# Designing a nanobody against a gammaproteobacterial transcriptional regulator

A phenylalanine is the only aromatic residue in a patch of helices and loop on our target, a transcriptional regulator from Gammaproteobacteria. Every structure and binding effect described here is a computed estimate, and none has been measured.

Target sequence: MELNPAFAEALRELRIRKGKTQDQFASVMSREYVSMLEHGKKSPTLEKVDGLASVLGVHAVSLMVSCYMKKEGIESLSEMFALVERDLTSAR

Starting nanobody: QVQLQESGGGLVQAGGSLRLSCAASERSVLGGLTGWFRQGPGKEREFAAAITWRRGRTYYADSVKGRFTISRDNDKNTVYLQMNSLKPDDTAVYYCAAAFIFFDSEVHRQSIYYYWGQGTQVTVSS

Folding the sequences together gives this model.
Amino acid sequence: MELNPAFAEALRELRIRKGKTQDQFASVMSREYVSMLEHGKKSPTLEKVDGLASVLGVHAVSLMVSCYMKKEGIESLSEMFALVERDLTSAR
Amino acid sequence: QVQLQESGGGLVQAGGSLRLSCAASERSVLGGLTGWFRQGPGKEREFAAAITWRRGRTYYADSVKGRFTISRDNDKNTVYLQMNSLKPDDTAVYYCAAAFIFFDSEVHRQSIYYYWGQGTQVTVSS
């Protein structure tokens, strides 16, 4: 899956799970921009990811973990965390 | 607006078969995992089966292994539970549920499933 569609899916899933409407992001960006993100039409900056995560009440990394799990076809958190642990703790 | 809808329940003779369906209103509802749980008369709700959406990996409770088959159709956003060799003990309300992100070891736990259908009754007569 491409990165923009993967982010769109991750954002929509978390927004719906948290009971948020697209309007409820107005403090950080327009409803139209949120809609474009959820349709895979935009790639957000790191600042926008932080803003979205803040409104969702999650860590920005949690949003990005969901995104990259979808992008890479990683199916479980066990797989994802093994990859992250290897990359961040391996001397090699 | 986000909904899971079960169908296919009914009355069946012991030894018979039923196929349950669980349809989502849109793909984003399903997350990574869809499961079936059941609650028999006077019993706790228990895990029956689950399937992952990306790889189609399946999980079964011991009580249904070999008799039930879970499958999915990505194009229709639908999960199926084929129930063969039904027994009176299989009588229950069957619920489908969706989890977004999961550990493989936790697929049987109700607490990881965020969206639930309303249930469909399966009655197996002797």

Numbering runs sequentially along each chain, without antibody conventions. Each candidate makes replacements in the nanobody's binding loops (CDRs) and is compared with the reference, the best design so far. The first reference is the starting nanobody, whose position on the target is uncertain.

## p.Trp53Gly

What does removing a large CDR2 side chain do?

Prediction: The candidate binds more weakly. Neither version docks convincingly, so contacts cannot say why.

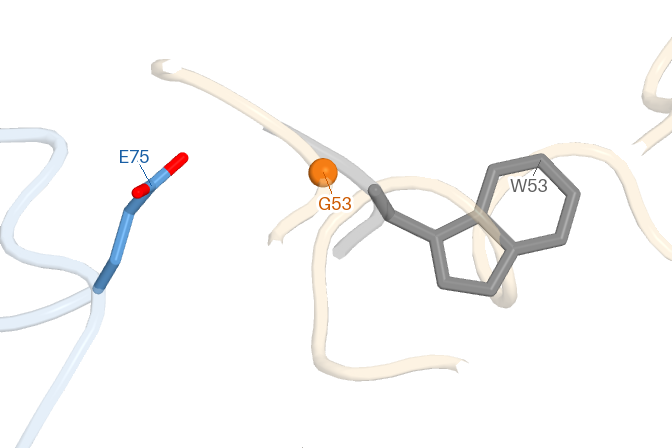
p.Trp53Gly near target Glu75, with the old side chain gray, the new orange and target residues blue. Dashes in these pictures mark polar contacts in a single prediction; the discussion ignores those that don't recur across predictions.

## p.Ser28Tyr + p.Gly56Leu

How does added bulk in CDR1 and CDR2 fare?

Prediction: Binding weakens. The placement stays uncertain, and neither replacement can be singled out.

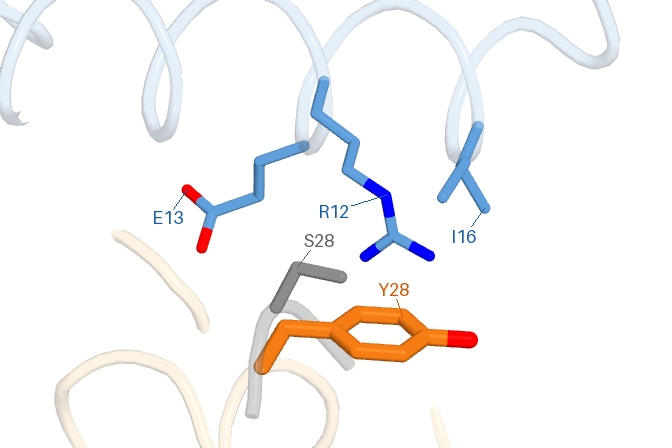
p.Ser28Tyr near target Arg12, Glu13 and Ile16.

## p.Arg55Ser + p.Phe103Leu

What if CDR2 loses a charge and CDR3 a ring?

Prediction: This pair also binds more weakly, with no trustworthy interface to explain it.

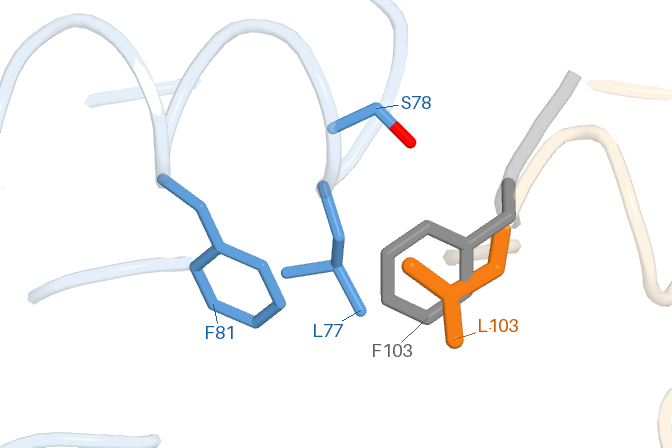
p.Phe103Leu near target Leu77, Ser78 and Phe81.

## p.Phe103Gln + p.Asp104Leu

What happens when CDR3 neighbors trade polar and nonpolar character?

Prediction: The candidate binds more weakly, again without a reliable placement.

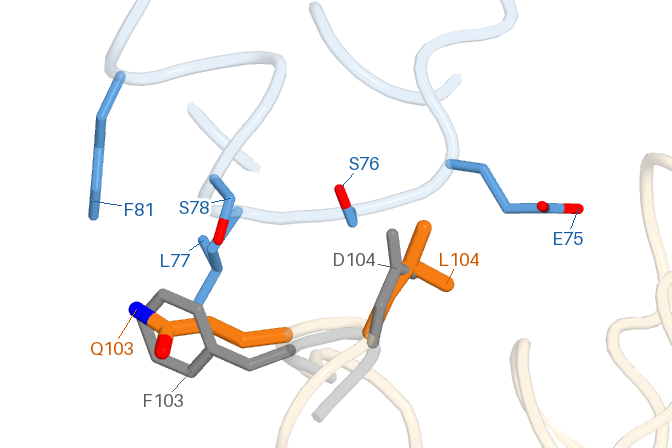
p.Phe103Gln + p.Asp104Leu near target Ser76, Leu77, Ser78 and Phe81.

## p.Ser28Asp + p.Phe102Gly

How do an acid in CDR1 and a glycine in CDR3 fare?

Prediction: Binding is weaker. A nonpolar ring is gone, but the docking is too doubtful to blame it.

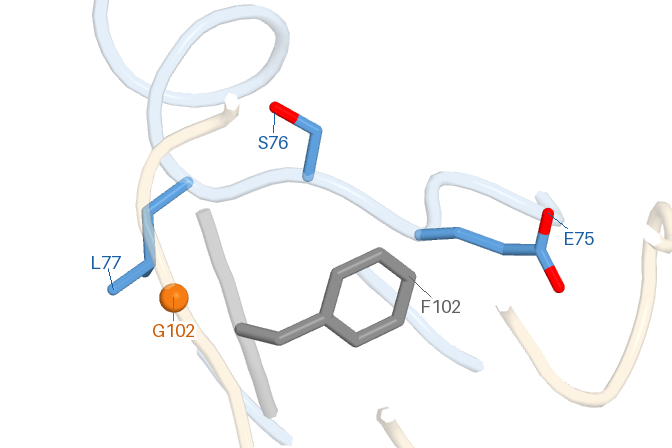
p.Phe102Gly near target Glu75, Ser76 and Leu77.

## p.Asp104His + p.Tyr114Phe

What if CDR3 gives up an acid and a hydroxyl?

Prediction: Binding is about the same, and the placement is still unresolved. The starting nanobody remains the reference.

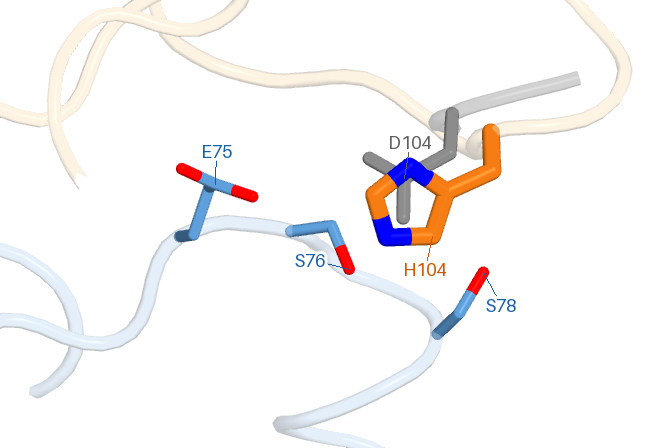
p.Asp104His near target Glu75, Ser76 and Ser78.

## p.Tyr114Glu

How does a negative charge at this CDR3 position compare?

Prediction: The candidate binds more tightly and becomes the reference. A credible complex now emerges, with Glu114 lying against target Arg17 and forming a salt bridge, a pairing of opposite charges. Neither tyrosine nor phenylalanine can offer that pairing, which may be what settles the nanobody.

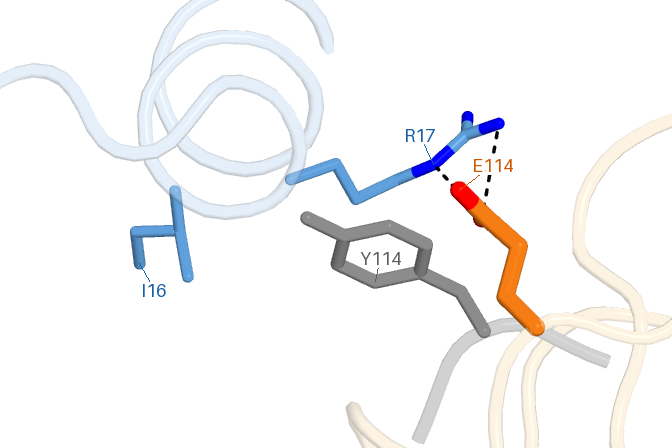
p.Tyr114Glu near target Ile16 and Arg17.

## p.Ile101Phe + p.Tyr115Phe

What do two more phenylalanines in CDR3 do?

Prediction: This candidate binds far more tightly, and both replacements carry forward. Ile101 rested on target Ser66 and Leu77, and Phe101 keeps both while also reaching target Arg17 and Met69. Position 115 only grazes target Arg17 with either side chain. A broader ring covering more nonpolar surface at 101 is the likelier cause, though the pair is tested together.

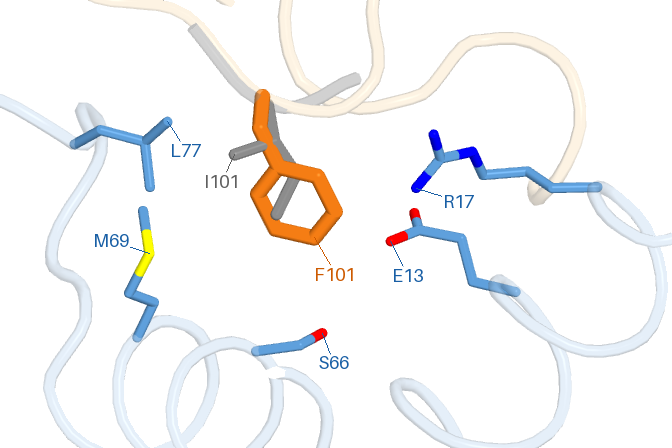
p.Ile101Phe near target Arg17, Ser66, Met69 and Leu77.

## p.Gly32Arg + p.Ser111Gly

What if CDR1 gains an arginine while CDR3 loses a serine?

Prediction: Binding tightens, making this the reference. Gly32 had no lasting contact, whereas Arg32 forms a salt bridge with target Glu13 and leans on target Met69, although it nears the like charge of target Lys70. Binder Arg54 also gains a hydrogen bond to the backbone of target Gly73. Position 111 stays off the target, so Arg32 plausibly contributes more.

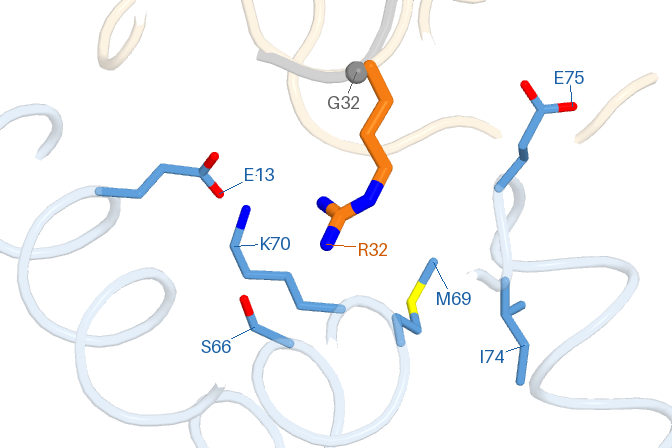
p.Gly32Arg near target Glu13, Met69 and Lys70.

## p.Ser28Arg + p.Leu30Val

How does CDR1 respond to another arginine and a shorter nonpolar side chain?

Prediction: The candidate binds more tightly and takes over as the reference. The contacts do not explain this. Ser28 brushed target Arg12, Glu13 and Ile16, Arg28 brushes only Ile16, and position 30 has no stable contact either way. Binder Arg32 even loses its bridge to target Glu13, and Phe101 its contact with target Arg17.

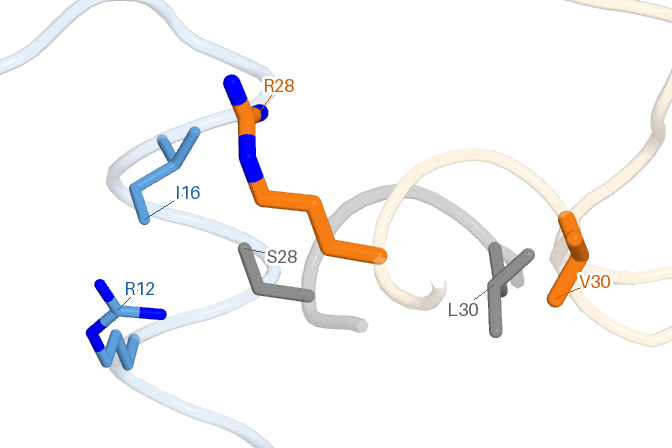
p.Ser28Arg + p.Leu30Val near target Arg12 and Ile16.

## p.Arg55Val + p.Gly56Asp

What follows from making CDR2 more negative?

Prediction: The pair binds more weakly. Arg55 lay against target Glu75 and formed a salt bridge with target Glu79, but Val55 keeps only the backbone hydrogen bond to Glu75. Asp56 loses glycine's faint touch on that residue. Binder Trp53 and Arg54 gain backbone bonds to target Glu75, and Phe101 regains target Arg17, yet these apparently cannot offset a poorer charge match with this acidic stretch.

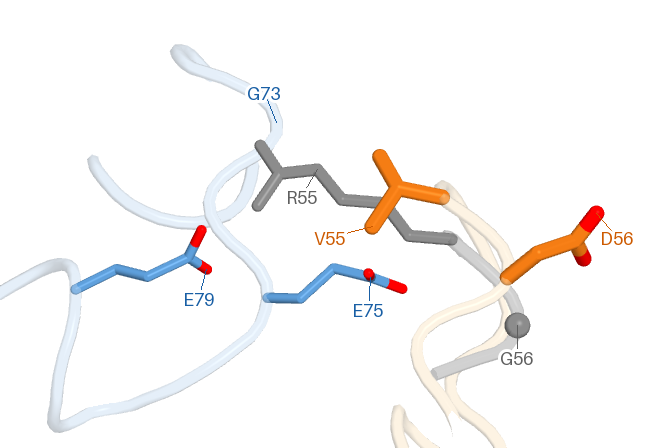
p.Arg55Val + p.Gly56Asp near target Gly73, Glu75 and Glu79.

## p.Arg109Leu + p.Gln110Glu

And if the shift toward negative charge is in CDR3?

Prediction: Binding hardly changes, and the reference stays. Neither position holds the target before or after, which probably explains the tolerance, although binder Glu114 stops lying against target Arg17.

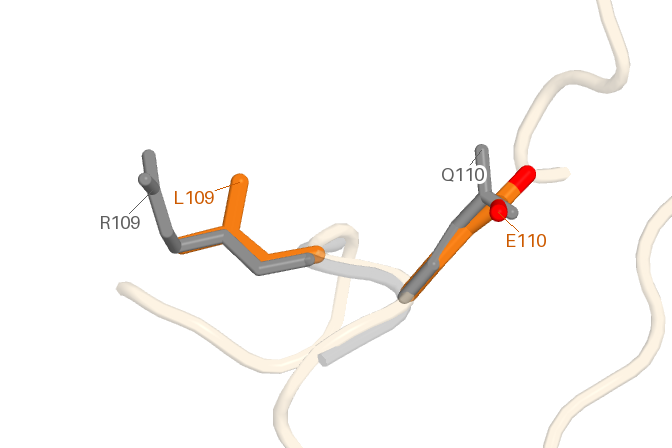
p.Arg109Leu + p.Gln110Glu, with no target residue close enough to draw.

## p.Gln110Glu + p.Phe115Tyr

What if the same CDR3 glutamate accompanies a restored tyrosine?

Prediction: The candidate binds about as tightly as the reference and is not kept. Position 110 remains out of contact, and Tyr115 skims target Arg17 where Phe115 had no lasting contact. This supports the inference that Phe101 drove the earlier large gain.

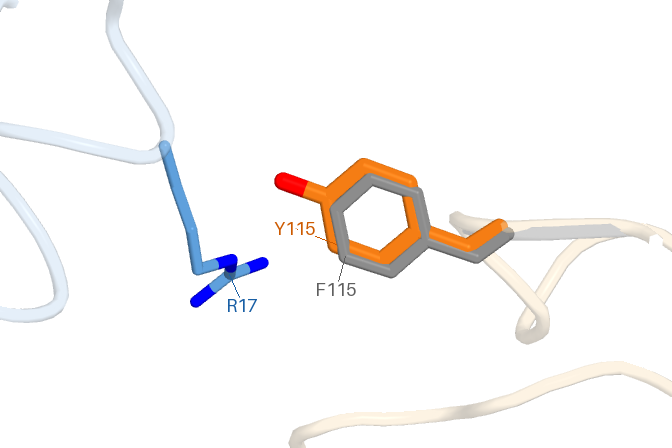
p.Phe115Tyr near target Arg17.

## p.Gly56Leu + p.Phe101Trp

How do larger side chains in CDR2 and CDR3 fare together?

Prediction: Binding is far weaker. In the reference, Phe101 sits on target Ser66, Met69 and Leu77, and Gly56 just touches target Glu75. The candidate has no dependable placement at all. Crowding at either position could be responsible.

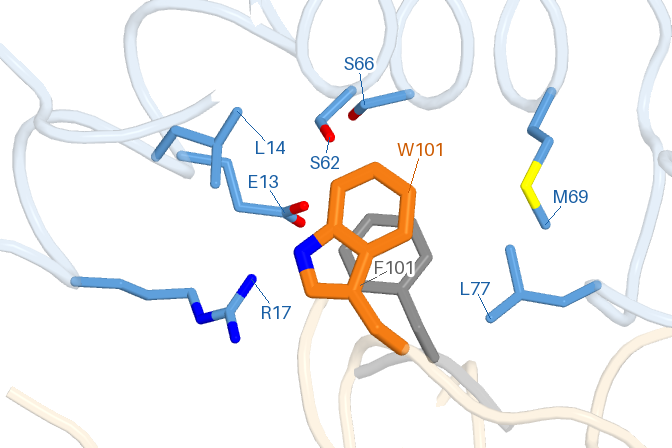
p.Phe101Trp laid onto the earlier design's pose, near target Arg17, Ser66, Met69 and Leu77.

## p.Arg54Ser + p.Gly56Arg

What happens when a positive charge moves two places along CDR2?

Prediction: The candidate binds more weakly. Arg54 rested on target Gly73 and hydrogen-bonded to its backbone. Ser54 bonds to target Glu75 instead, and Arg56 turns glycine's light touch on Glu75 into a salt bridge. Binder Arg32, Trp53 and Arg57 also gain polar contacts, but Arg55 loses its hold on target Glu75 and Glu79. The original grip of Arg54 and Arg55 seems worth more than these new bonds.

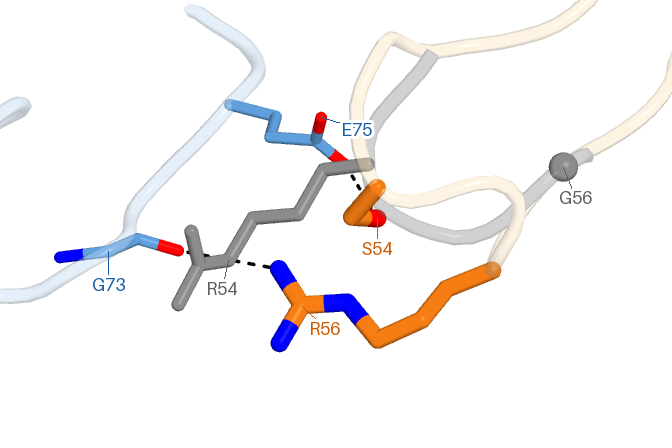
p.Arg54Ser + p.Gly56Arg near target Gly73 and Glu75.

## p.Val29Phe

What does an aromatic ring do at this CDR1 position?

Prediction: Binding is essentially unchanged, so the reference stands. Neither side chain engages the target, and binder Phe101 regaining target Arg17 brings no evident benefit.

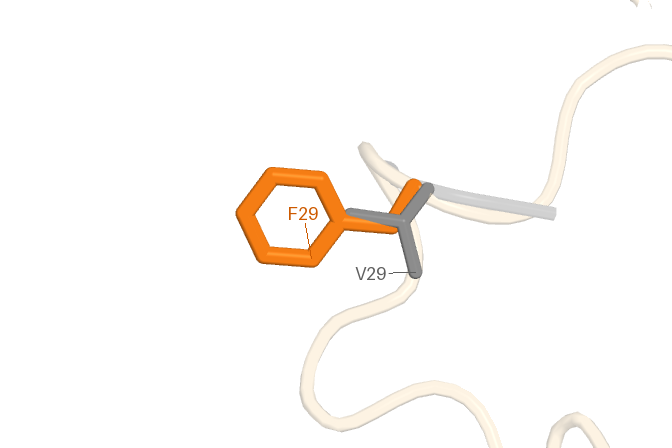
p.Val29Phe, with no target residue close enough to draw.

## p.Gly56Thr + p.Phe101Trp

How does the CDR3 tryptophan fare with threonine in CDR2?

Prediction: This pair binds far more weakly. Trp101 keeps target Leu77 and reaches Arg17 but gives up target Ser66 and Met69, while Thr56 loses the touch on target Glu75. Binder Arg32, Arg54 and Arg55 lose contacts with target Met69, Gly73 and Glu75 respectively, despite new polar bonds from CDR2. Tryptophan appears in both large losses and may be too big here, but Gly56 is replaced each time too.

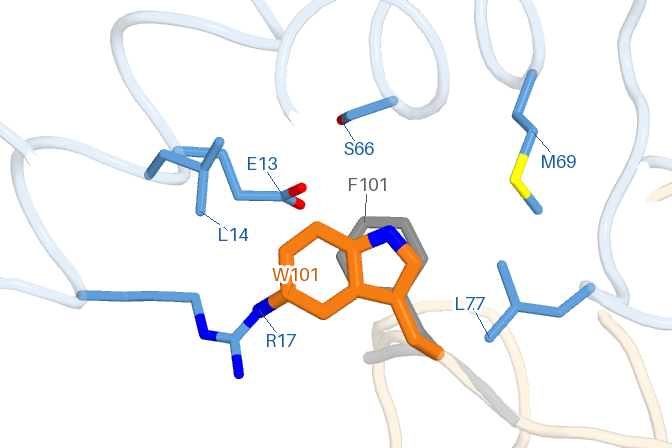
p.Phe101Trp near target Arg17, Ser66, Met69 and Leu77.

## What this target wants from a binder

The best design carries p.Ser28Arg + p.Leu30Val + p.Gly32Arg + p.Ile101Phe + p.Ser111Gly + p.Tyr114Glu + p.Tyr115Phe. It is predicted to bind far more tightly than the starting nanobody, with a confidently modelled interface.

Final nanobody: QVQLQESGGGLVQAGGSLRLSCAASERRVVGRLTGWFRQGPGKEREFAAAITWRRGRTYYADSVKGRFTISRDNDKNTVYLQMNSLKPDDTAVYYCAAAFFFFDSEVHRQGIYEFWGQGTQVTVSS

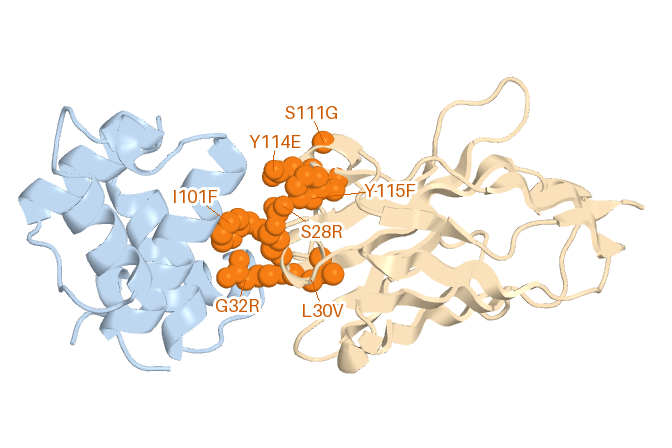
The final complex, with the target pale blue, the nanobody pale orange and side chains that differ from the start as orange spheres.

The predictions favor a run of phenylalanines in CDR3. Phe100 covers target Glu13 and Arg17, and Phe101 covers target Ser66, Met69 and Leu77. Phe102 lies along target Glu75 and Ser76, bonding backbone to backbone with Leu77, and Phe103 meets target Leu77, Ser78 and Phe81.

Around this core they favor matched polar partners. In CDR3, Glu114 pairs with target Arg17, and Asp104 hydrogen-bonds to target Ser76 and Ser78. In CDR2, Thr52 and Arg57 hold target Glu75, Arg54 holds target Gly73, and Arg55 spans target Glu75 and Glu79. In CDR1, the long Arg32 side chain rests on target Met69. Several of these positions are never varied, so their roles are inferred from the modelled structure.

The predictions argue against tryptophan at 101, removing Arg54 or Arg55, and replacing Gly56, though each is tested only alongside another replacement. Binder positions 29, 109, 110 and 115 appear to tolerate the changes tried.